# Notebook: an antibody Fv against a bacterial glycosyltransferase

The target is a glycosyltransferase from *Ligilactobacillus salivarius*, an enzyme class that transfers sugars; the sequence shown may be one domain of it. The binder is an antibody Fv, a heavy and a light variable domain. Nothing here has been tested at the bench: the structures and the effects of the swaps are all a model's predictions, and whether any design really binds is unknown.

Target: MLPGIGEKDKLLCIIGSLTEQKNYFFMLEVMENLPDNYHLLCLGEGPLKQEIMNKIQQKKLQKKVHLLGFRKDVARVLKTIDVLVIPSLWEGFGLIAVEAMASQTPVIVSDVPGLAEVVGEAGVKCSVNDVEKFVQAIKKVVSDSEYSHKLTKLSEKQASKYDIRKMTENYLRLYKHLLE

Starting design: VH: DVQLQESGPSLVKPSQTLSLTCSVTGDSITRDNWSWIRKFPGNRLEYMGYVNPFGQAGYNPSLKSRISITRDTSKNQYYLDLNSVTTEDTATYYCANPNYGYWGQGTLVTVSA VL: DIVLTQSPATLSVTPGNSVSLSCRASQSIGSFLHWYQQKSHESPRLLIKFANRLESGIPSRFSGSGSGTDFTLSINSVETEDFGMYFCQQLRTLITTFGGGTKLEIK

Backbone model:
Amino acid sequence: MLPGIGEKDKLLCIIGSLTEQKNYFFMLEVMENLPDNYHLLCLGEGPLKQEIMNKIQQKKLQKKVHLLGFRKDVARVLKTIDVLVIPSLWEGFGLIAVEAMASQTPVIVSDVPGLAEVVGEAGVKCSVNDVEKFVQAIKKVVSDSEYSHKLTKLSEKQASKYDIRKMTENYLRLYKHLLE
Amino acid sequence: DVQLQESGPSLVKPSQTLSLTCSVTGDSITRDNWSWIRKFPGNRLEYMGYVNPFGQAGYNPSLKSRISITRDTSKNQYYLDLNSVTTEDTATYYCANPNYGYWGQGTLVTVSA
Amino acid sequence: DIVLTQSPATLSVTPGNSVSLSCRASQSIGSFLHWYQQKSHESPRLLIKFANRLESGIPSRFSGSGSGTDFTLSINSVETEDFGMYFCQQLRTLITTFGGGTKLEIK
């Protein structure tokens, strides 16, 4: 657990390889526009790690953005966070969105093909690279408990379309593949 | 390296079912969507459909009742069945993931009496 | 259905000259458009991703531009190896569609 994170803090998460596709630099811009008690947990490895670390330092986001590397306990992490953000420029299927919905974790996603269909009405969809919309969506999800509860109820229904047992195996294969 | 290879008959008679296999190496077919695409004489490409990481398929509406895409994860293969073929189904068939630029070599299937 | 219209159908060019190939979508697809090259007896080869992103390993004489409904593939100083078919693909929808193609041939 990270030092200095307390009960008043809000936990956002992005999970995926550190590549241009997953749009980490955009998320840093979003974090600049969120209050200081908002934290971003970044779960992944990849070729852009050093560039992302440099940008975090340039933007003075060291206390808000945390690179945690590859993790096997994704399901536990999802149950701990307030919202998963998937700001990808594009996605094939979006397996992590299904896992988040099955964990009753709210998701905010880029409105891109595949990912948009997977989340349906259970996910909040924002235009790619729209900082203002992502900021507004994040604040609403973490501060409006009635809205967040509505999303997690829809998530149970949406996730029931998939065989969750295969989820961990598929996710680990994707994660390992993207790190290579 | 991800590699895709089509296999199956090169000649099918009208009214029969065209059945093709795609063998995938270098990655698991449970990771993403995997597709079938065909190119007709005259160079028109048609996206036929896909199978997703959970084995669910989506199809081009123009083929809806005739097409089936399935998979066998233990063999890392996925399959095309196209029912009730006619000479208009003569084409080069590709297994592919076109969003990543992955394509097999293609296999020409001729539908002829 | 999203229809992609490519023009011209055939483009004759002398090596060394530059060309532009057009793809028009029947409705806005944002930047969800790929460009492919296909030479005789070969599989399609991805050139440009998302309207303007050059694929790794593709020569820099290829470039893409446009968004919404109008897209252009440009080839600066055409080489003899560039002759063949060029297709656009929209990926705004899960059931993707392809344009009818432009044949690039030697003049």

## The site

Numbers run sequentially along each chain. H: and L: mark binder residues; residues without a prefix belong to the target.

In the starting model, the heavy chain covers a greasy patch. H:Phe54 reaches Phe93, Leu95, Tyr162, Asp163 and Met167, with H:Pro53 beside it on Phe93 and Leu95. H:Tyr100 and L:Phe50 lie against Trp90. The light chain covers the loop at Val112, Pro113 and Gly114, and L:Arg53 forms a salt bridge with Glu20.

## CDR-L1 and the heavy-chain loops

Per the model, H:D27L/L:F32I probably impairs recognition of the target. H:Asp27 has no steady contact, and H:Leu27 only grazes His177. L:Phe32 rests on Val112 and Pro113, whereas L:Ile32 keeps only Pro113; L:Leu94 also loses Gly114. The smaller, non-aromatic Ile probably covers less of the loop, but the paired swaps can't be separated. The starting design stays the best design so far.

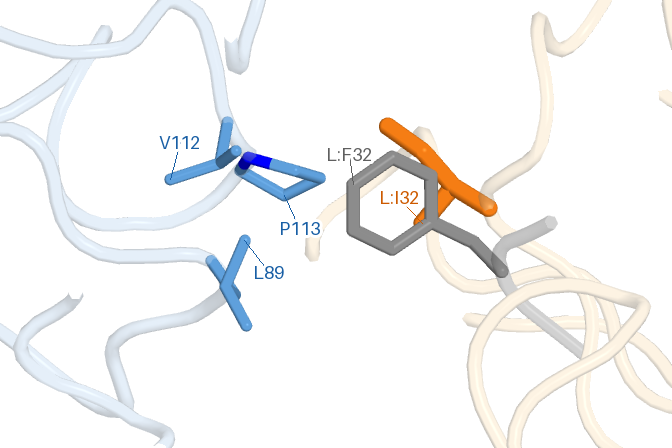
Close-up of L:F32I, with the old side chain gray, the new one orange and target residues Leu89, Val112 and Pro113 blue. Throughout, dashed lines are the polar contacts of just the one model drawn; a bond that most other predictions lack is treated as absent in the text.

Model says H:Y100N leaves the interface with the target about as strong as before. H:Tyr100 lies on Trp90, while H:Asn100 makes only slight contact there, and L:Leu94 again loses Gly114. Those losses would suggest a weaker design, so the contacts don't explain the parity. The swap is not carried forward.

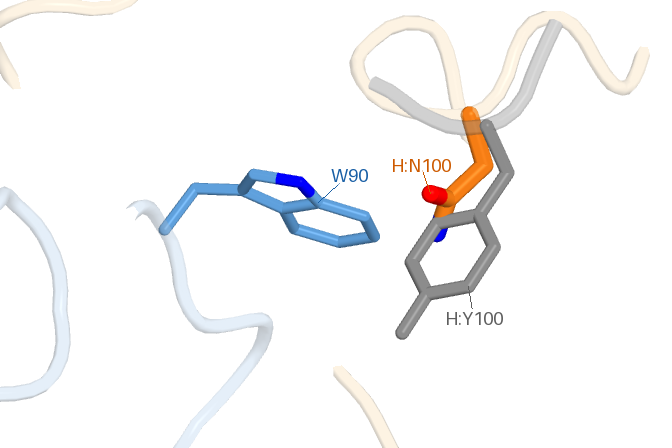
Close-up of H:Y100N with target residue Trp90.

After H:P53D, the binder is predicted to show a large loss in affinity relative to the best design so far. H:Pro53 sits on Phe93 and Leu95; with H:Asp53, the model finds no placement it trusts, so no new contacts can be read. A likely reason is that a negative charge is a poor substitute for a nonpolar side chain against two greasy residues. The swap is dropped.

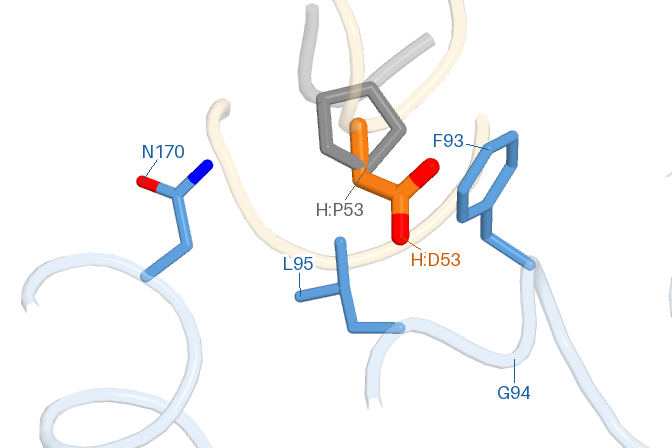
Close-up of H:P53D, the variant laid onto the earlier design's pose, with target residues Phe93, Gly94, Leu95 and Asn170.

Per the model, H:Q56E probably impairs recognition of the target severely. The side chain of H:Gln56 hydrogen-bonds to the backbone of Lys161; with H:Glu56, the predicted complex loses its reliable arrangement. Lys161 is positive, so simple charge attraction would not foresee this; the neutral amide probably suits the backbone contact better. H:Gln56 stays.

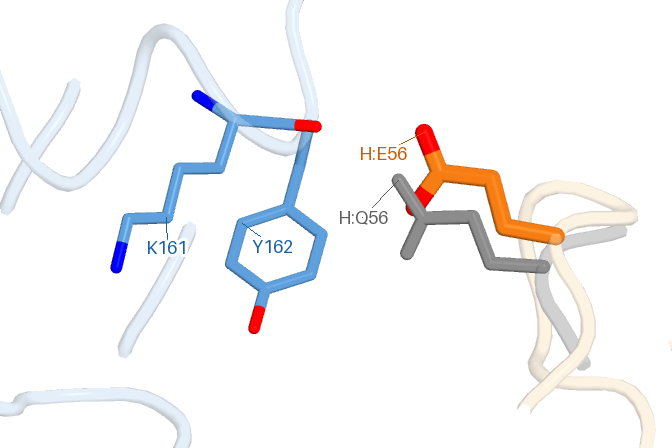
Close-up of H:Q56E with target residues Lys161 and Tyr162.

## CDR-L3 and the centre of CDR-H2

Model says L:R92I greatly weakens the interface with the target. L:Arg92 lies along Pro113, but L:Ile92 leaves the model unsure how the partners fit together. Ile can cover a proline, so the loss probably reflects the missing length and polar end of Arg. L:Arg92 stays.

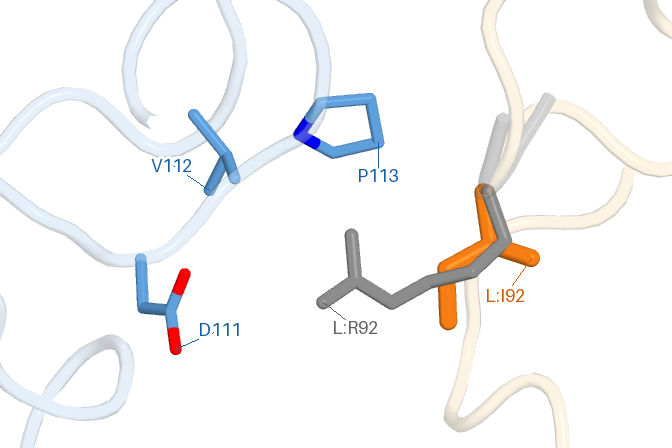
Close-up of L:R92I with target residues Asp111, Val112 and Pro113.

After H:F54L, the binder is predicted to show a large loss in affinity relative to the best design so far. H:Phe54 touches Phe93, Leu95, Tyr162, Asp163 and Met167, the widest set of contacts in the starting design. With H:Leu54, no dependable pose emerges. Leu is also greasy, so the pocket probably needs the size and flat ring of Phe. The swap is dropped.

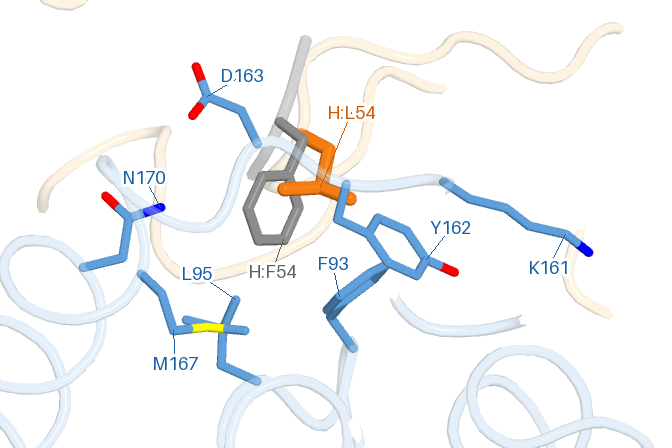
Close-up of H:F54L, the variant laid onto the earlier design's pose, with target residues Phe93, Leu95, Lys161, Tyr162, Asp163, Met167 and Asn170.

Per the model, H:F54T probably impairs recognition of the target, again by a wide margin. The same five contacts of H:Phe54 are at stake, and H:Thr54 yields no trustworthy pose. Thr is smaller and more polar than Phe, and probably fills the greasy pocket poorly. H:Phe54 remains.

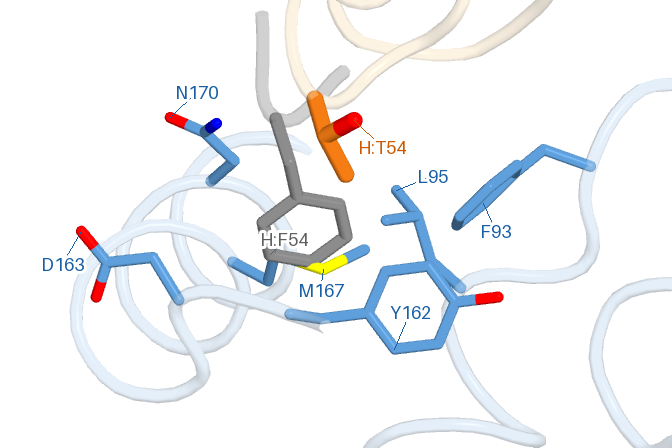
Close-up of H:F54T with target residues Phe93, Leu95, Tyr162, Asp163, Met167 and Asn170.

Model says H:S28D/L:L91D weakens the interface with the target. H:Ser28 only brushes Arg173, while H:Asp28 lies against it and forms a salt bridge. The backbone of H:Phe54 also gains a hydrogen bond to Lys166, and its side chain touches that residue. L:91 makes slight contact with Pro113 before and after, and L:Leu94 loses Gly114. The visible gains don't explain the loss, and neither swap can be blamed alone. Neither is kept.

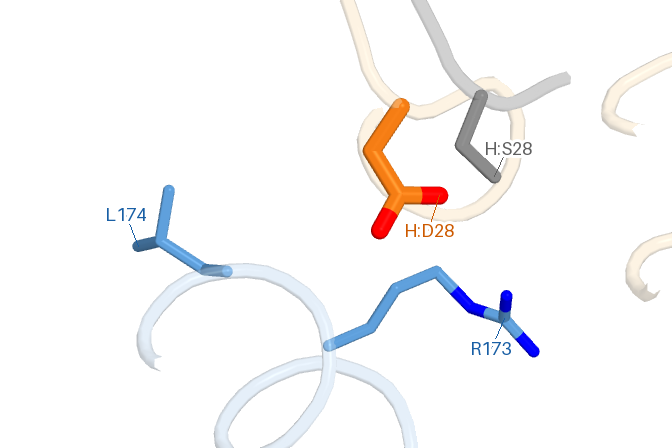
Close-up of H:S28D with target residues Arg173 and Leu174.

After H:F54R, the binder is predicted to show a large loss in affinity relative to the best design so far. H:Arg54 replaces the ring that touches Phe93, Leu95, Tyr162, Asp163 and Met167, and the model cannot place the complex with confidence. Arg is long enough to reach far, so its charge is the likelier problem in this greasy setting. The swap is dropped.

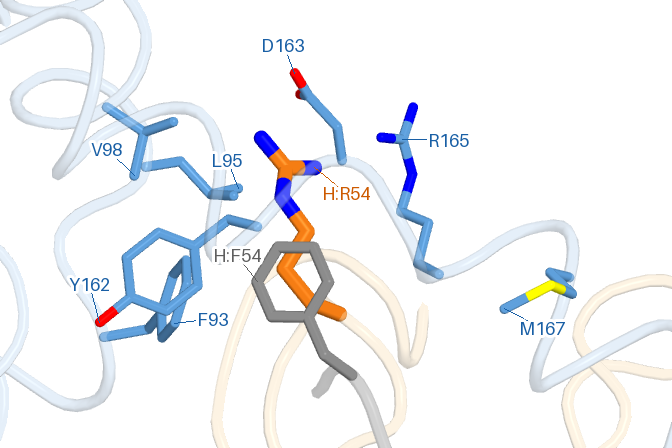
Close-up of H:F54R with target residues Phe93, Leu95, Val98, Tyr162, Asp163, Arg165 and Met167.

Per the model, L:F32Y/L:R92Y probably impairs recognition of the target. Both new side chains keep the old contacts: L:Tyr32 with Val112 and Pro113, L:Tyr92 with Pro113. Elsewhere, H:Tyr100 leaves Trp90 and L:Leu94 leaves Gly114. Similar losses accompany H:Y100N at parity, so they hardly account for this result. The two swaps can't be separated, and neither is kept.

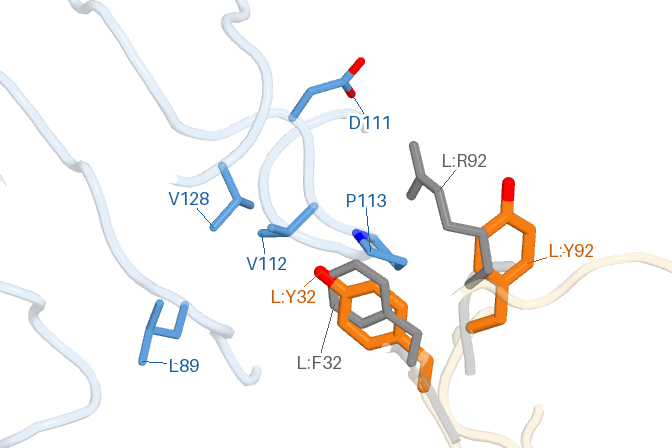
Close-up of L:F32Y/L:R92Y with target residues Leu89, Asp111, Val112, Pro113 and Val128.

## CDR-H3 and CDR-H1

Model says H:N99I strengthens the interface with the target. H:Asn99 has no steady contact, while H:Ile99 lightly meets Trp90, Glu91 and Gly92. A greasy side chain probably suits the neighbourhood of Trp90 better than a polar amide. H:Ile99 is carried forward in the new best design so far.

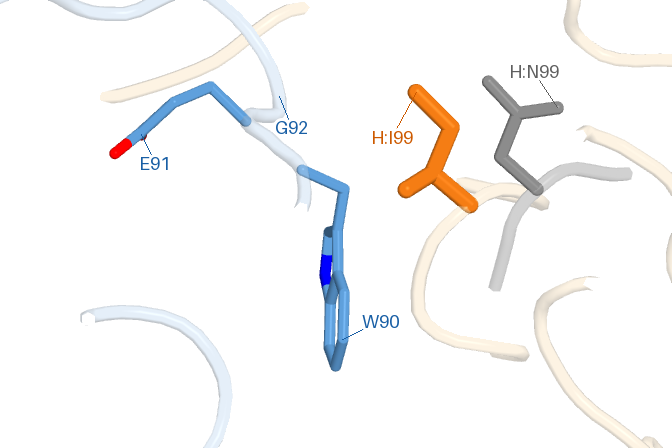
Close-up of H:N99I with target residues Trp90, Glu91 and Gly92.

After H:D32F, the binder is predicted to show a gain in affinity over the best design so far. H:Asp32 and H:Phe32 both sit against Gly92, but with Phe the backbone of H:Asn33 also hydrogen-bonds to the backbone of Gly92. Removing the negative charge probably helps the loop settle here. H:Phe32 joins H:Ile99 in the best design so far.

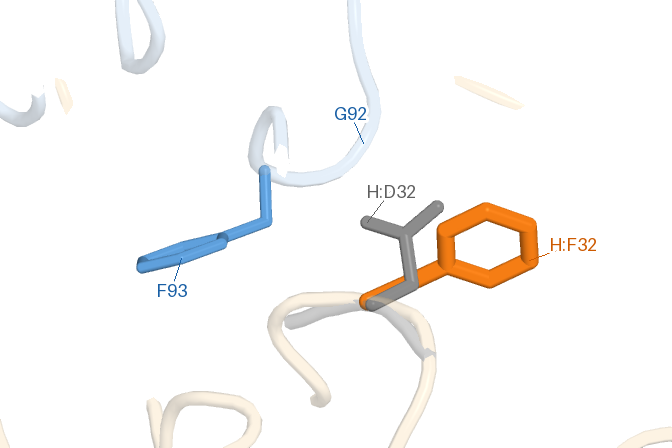
Close-up of H:D32F, the old binder laid onto the new pose, with target residues Gly92 and Phe93.

Per the model, H:R31Y/H:P98N probably enhances recognition of the target. In the preceding best design, H:Arg31 only skims Phe93 and Leu95; H:Tyr31 settles on Leu95, Leu174 and His177. Position H:98 has no steady contact before or after. Elsewhere, H:Phe32 reaches His177, L:Arg53 covers Trp90, and the side chain of L:Arg92 hydrogen-bonds to the backbone of Asp111. An aromatic ring probably suits the Leu and His surface, though the share of each swap is unknown. Both are carried forward.

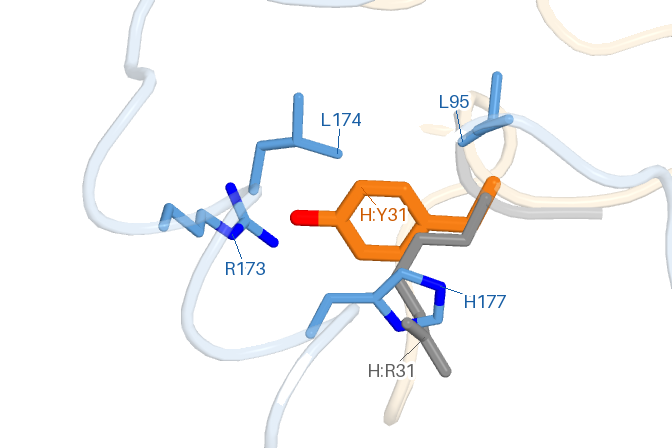
Close-up of H:R31Y with target residues Leu95, Arg173, Leu174 and His177.

Model says H:F32S leaves the interface with the target about as strong as before. H:Phe32 touches Gly92 and His177; H:Ser32 keeps only Gly92. The ring's contact with His177 therefore probably adds little. The swap is not carried forward.

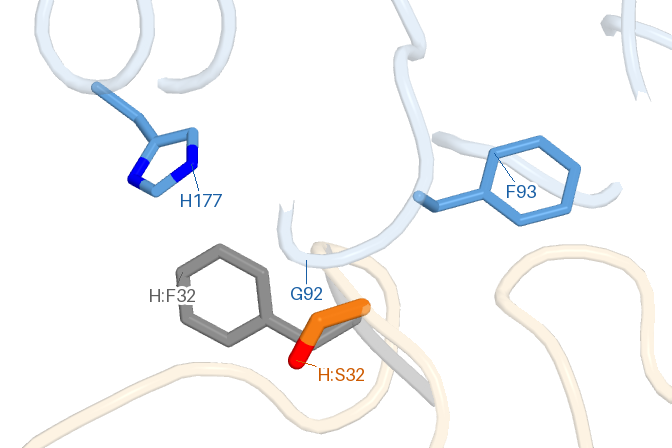
Close-up of H:F32S with target residues Gly92, Phe93 and His177.

The overall best design therefore carries H:N99I, H:D32F and H:R31Y/H:P98N, and its predicted affinity is far better than that of the starting design.

Final design: VH: DVQLQESGPSLVKPSQTLSLTCSVTGDSITYFNWSWIRKFPGNRLEYMGYVNPFGQAGYNPSLKSRISITRDTSKNQYYLDLNSVTTEDTATYYCANNIYGYWGQGTLVTVSA VL: DIVLTQSPATLSVTPGNSVSLSCRASQSIGSFLHWYQQKSHESPRLLIKFANRLESGIPSRFSGSGSGTDFTLSINSVETEDFGMYFCQQLRTLITTFGGGTKLEIK

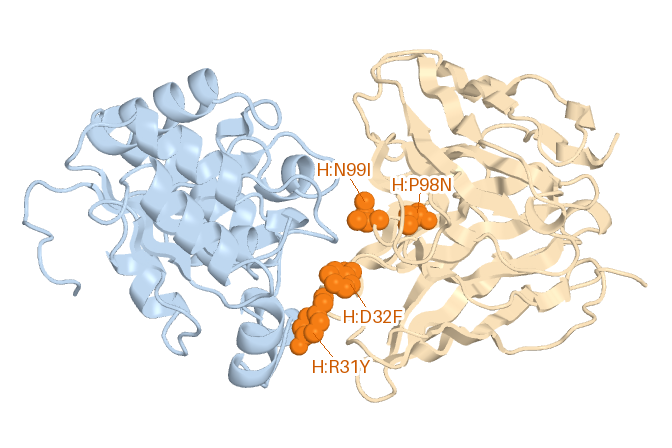
The whole final complex, target pale blue and binder pale orange, with the side chains that differ from the start as orange spheres.

## What this target wants from a binder

The predictions favor a large aromatic residue at H:54, set among Phe93, Leu95, Val98, Tyr162, Asp163 and Met167; Leu, Thr and Arg all fail badly there. Beside it, they favor Pro over Asp at H:53, and the neutral amide of Gln over Glu at H:56.

Around Trp90 to Gly92, they favor a greasy H:99 and an uncharged H:32, where Phe and Ser fare alike. Tyr at H:31 looks promising against Leu95, Leu174 and His177, but it was tried only together with H:P98N. H:Tyr100 tolerates Asn in the starting design.

On the light chain, Arg at L:92 is favored over Ile, and probably over Tyr, which was tried only alongside L:F32Y. Phe at L:32 is the safer choice, though its alternatives also came in pairs. What to avoid most is charge against the greasy patch, and a new salt bridge at its edge, as with H:Asp28, is no assurance of a better predicted design.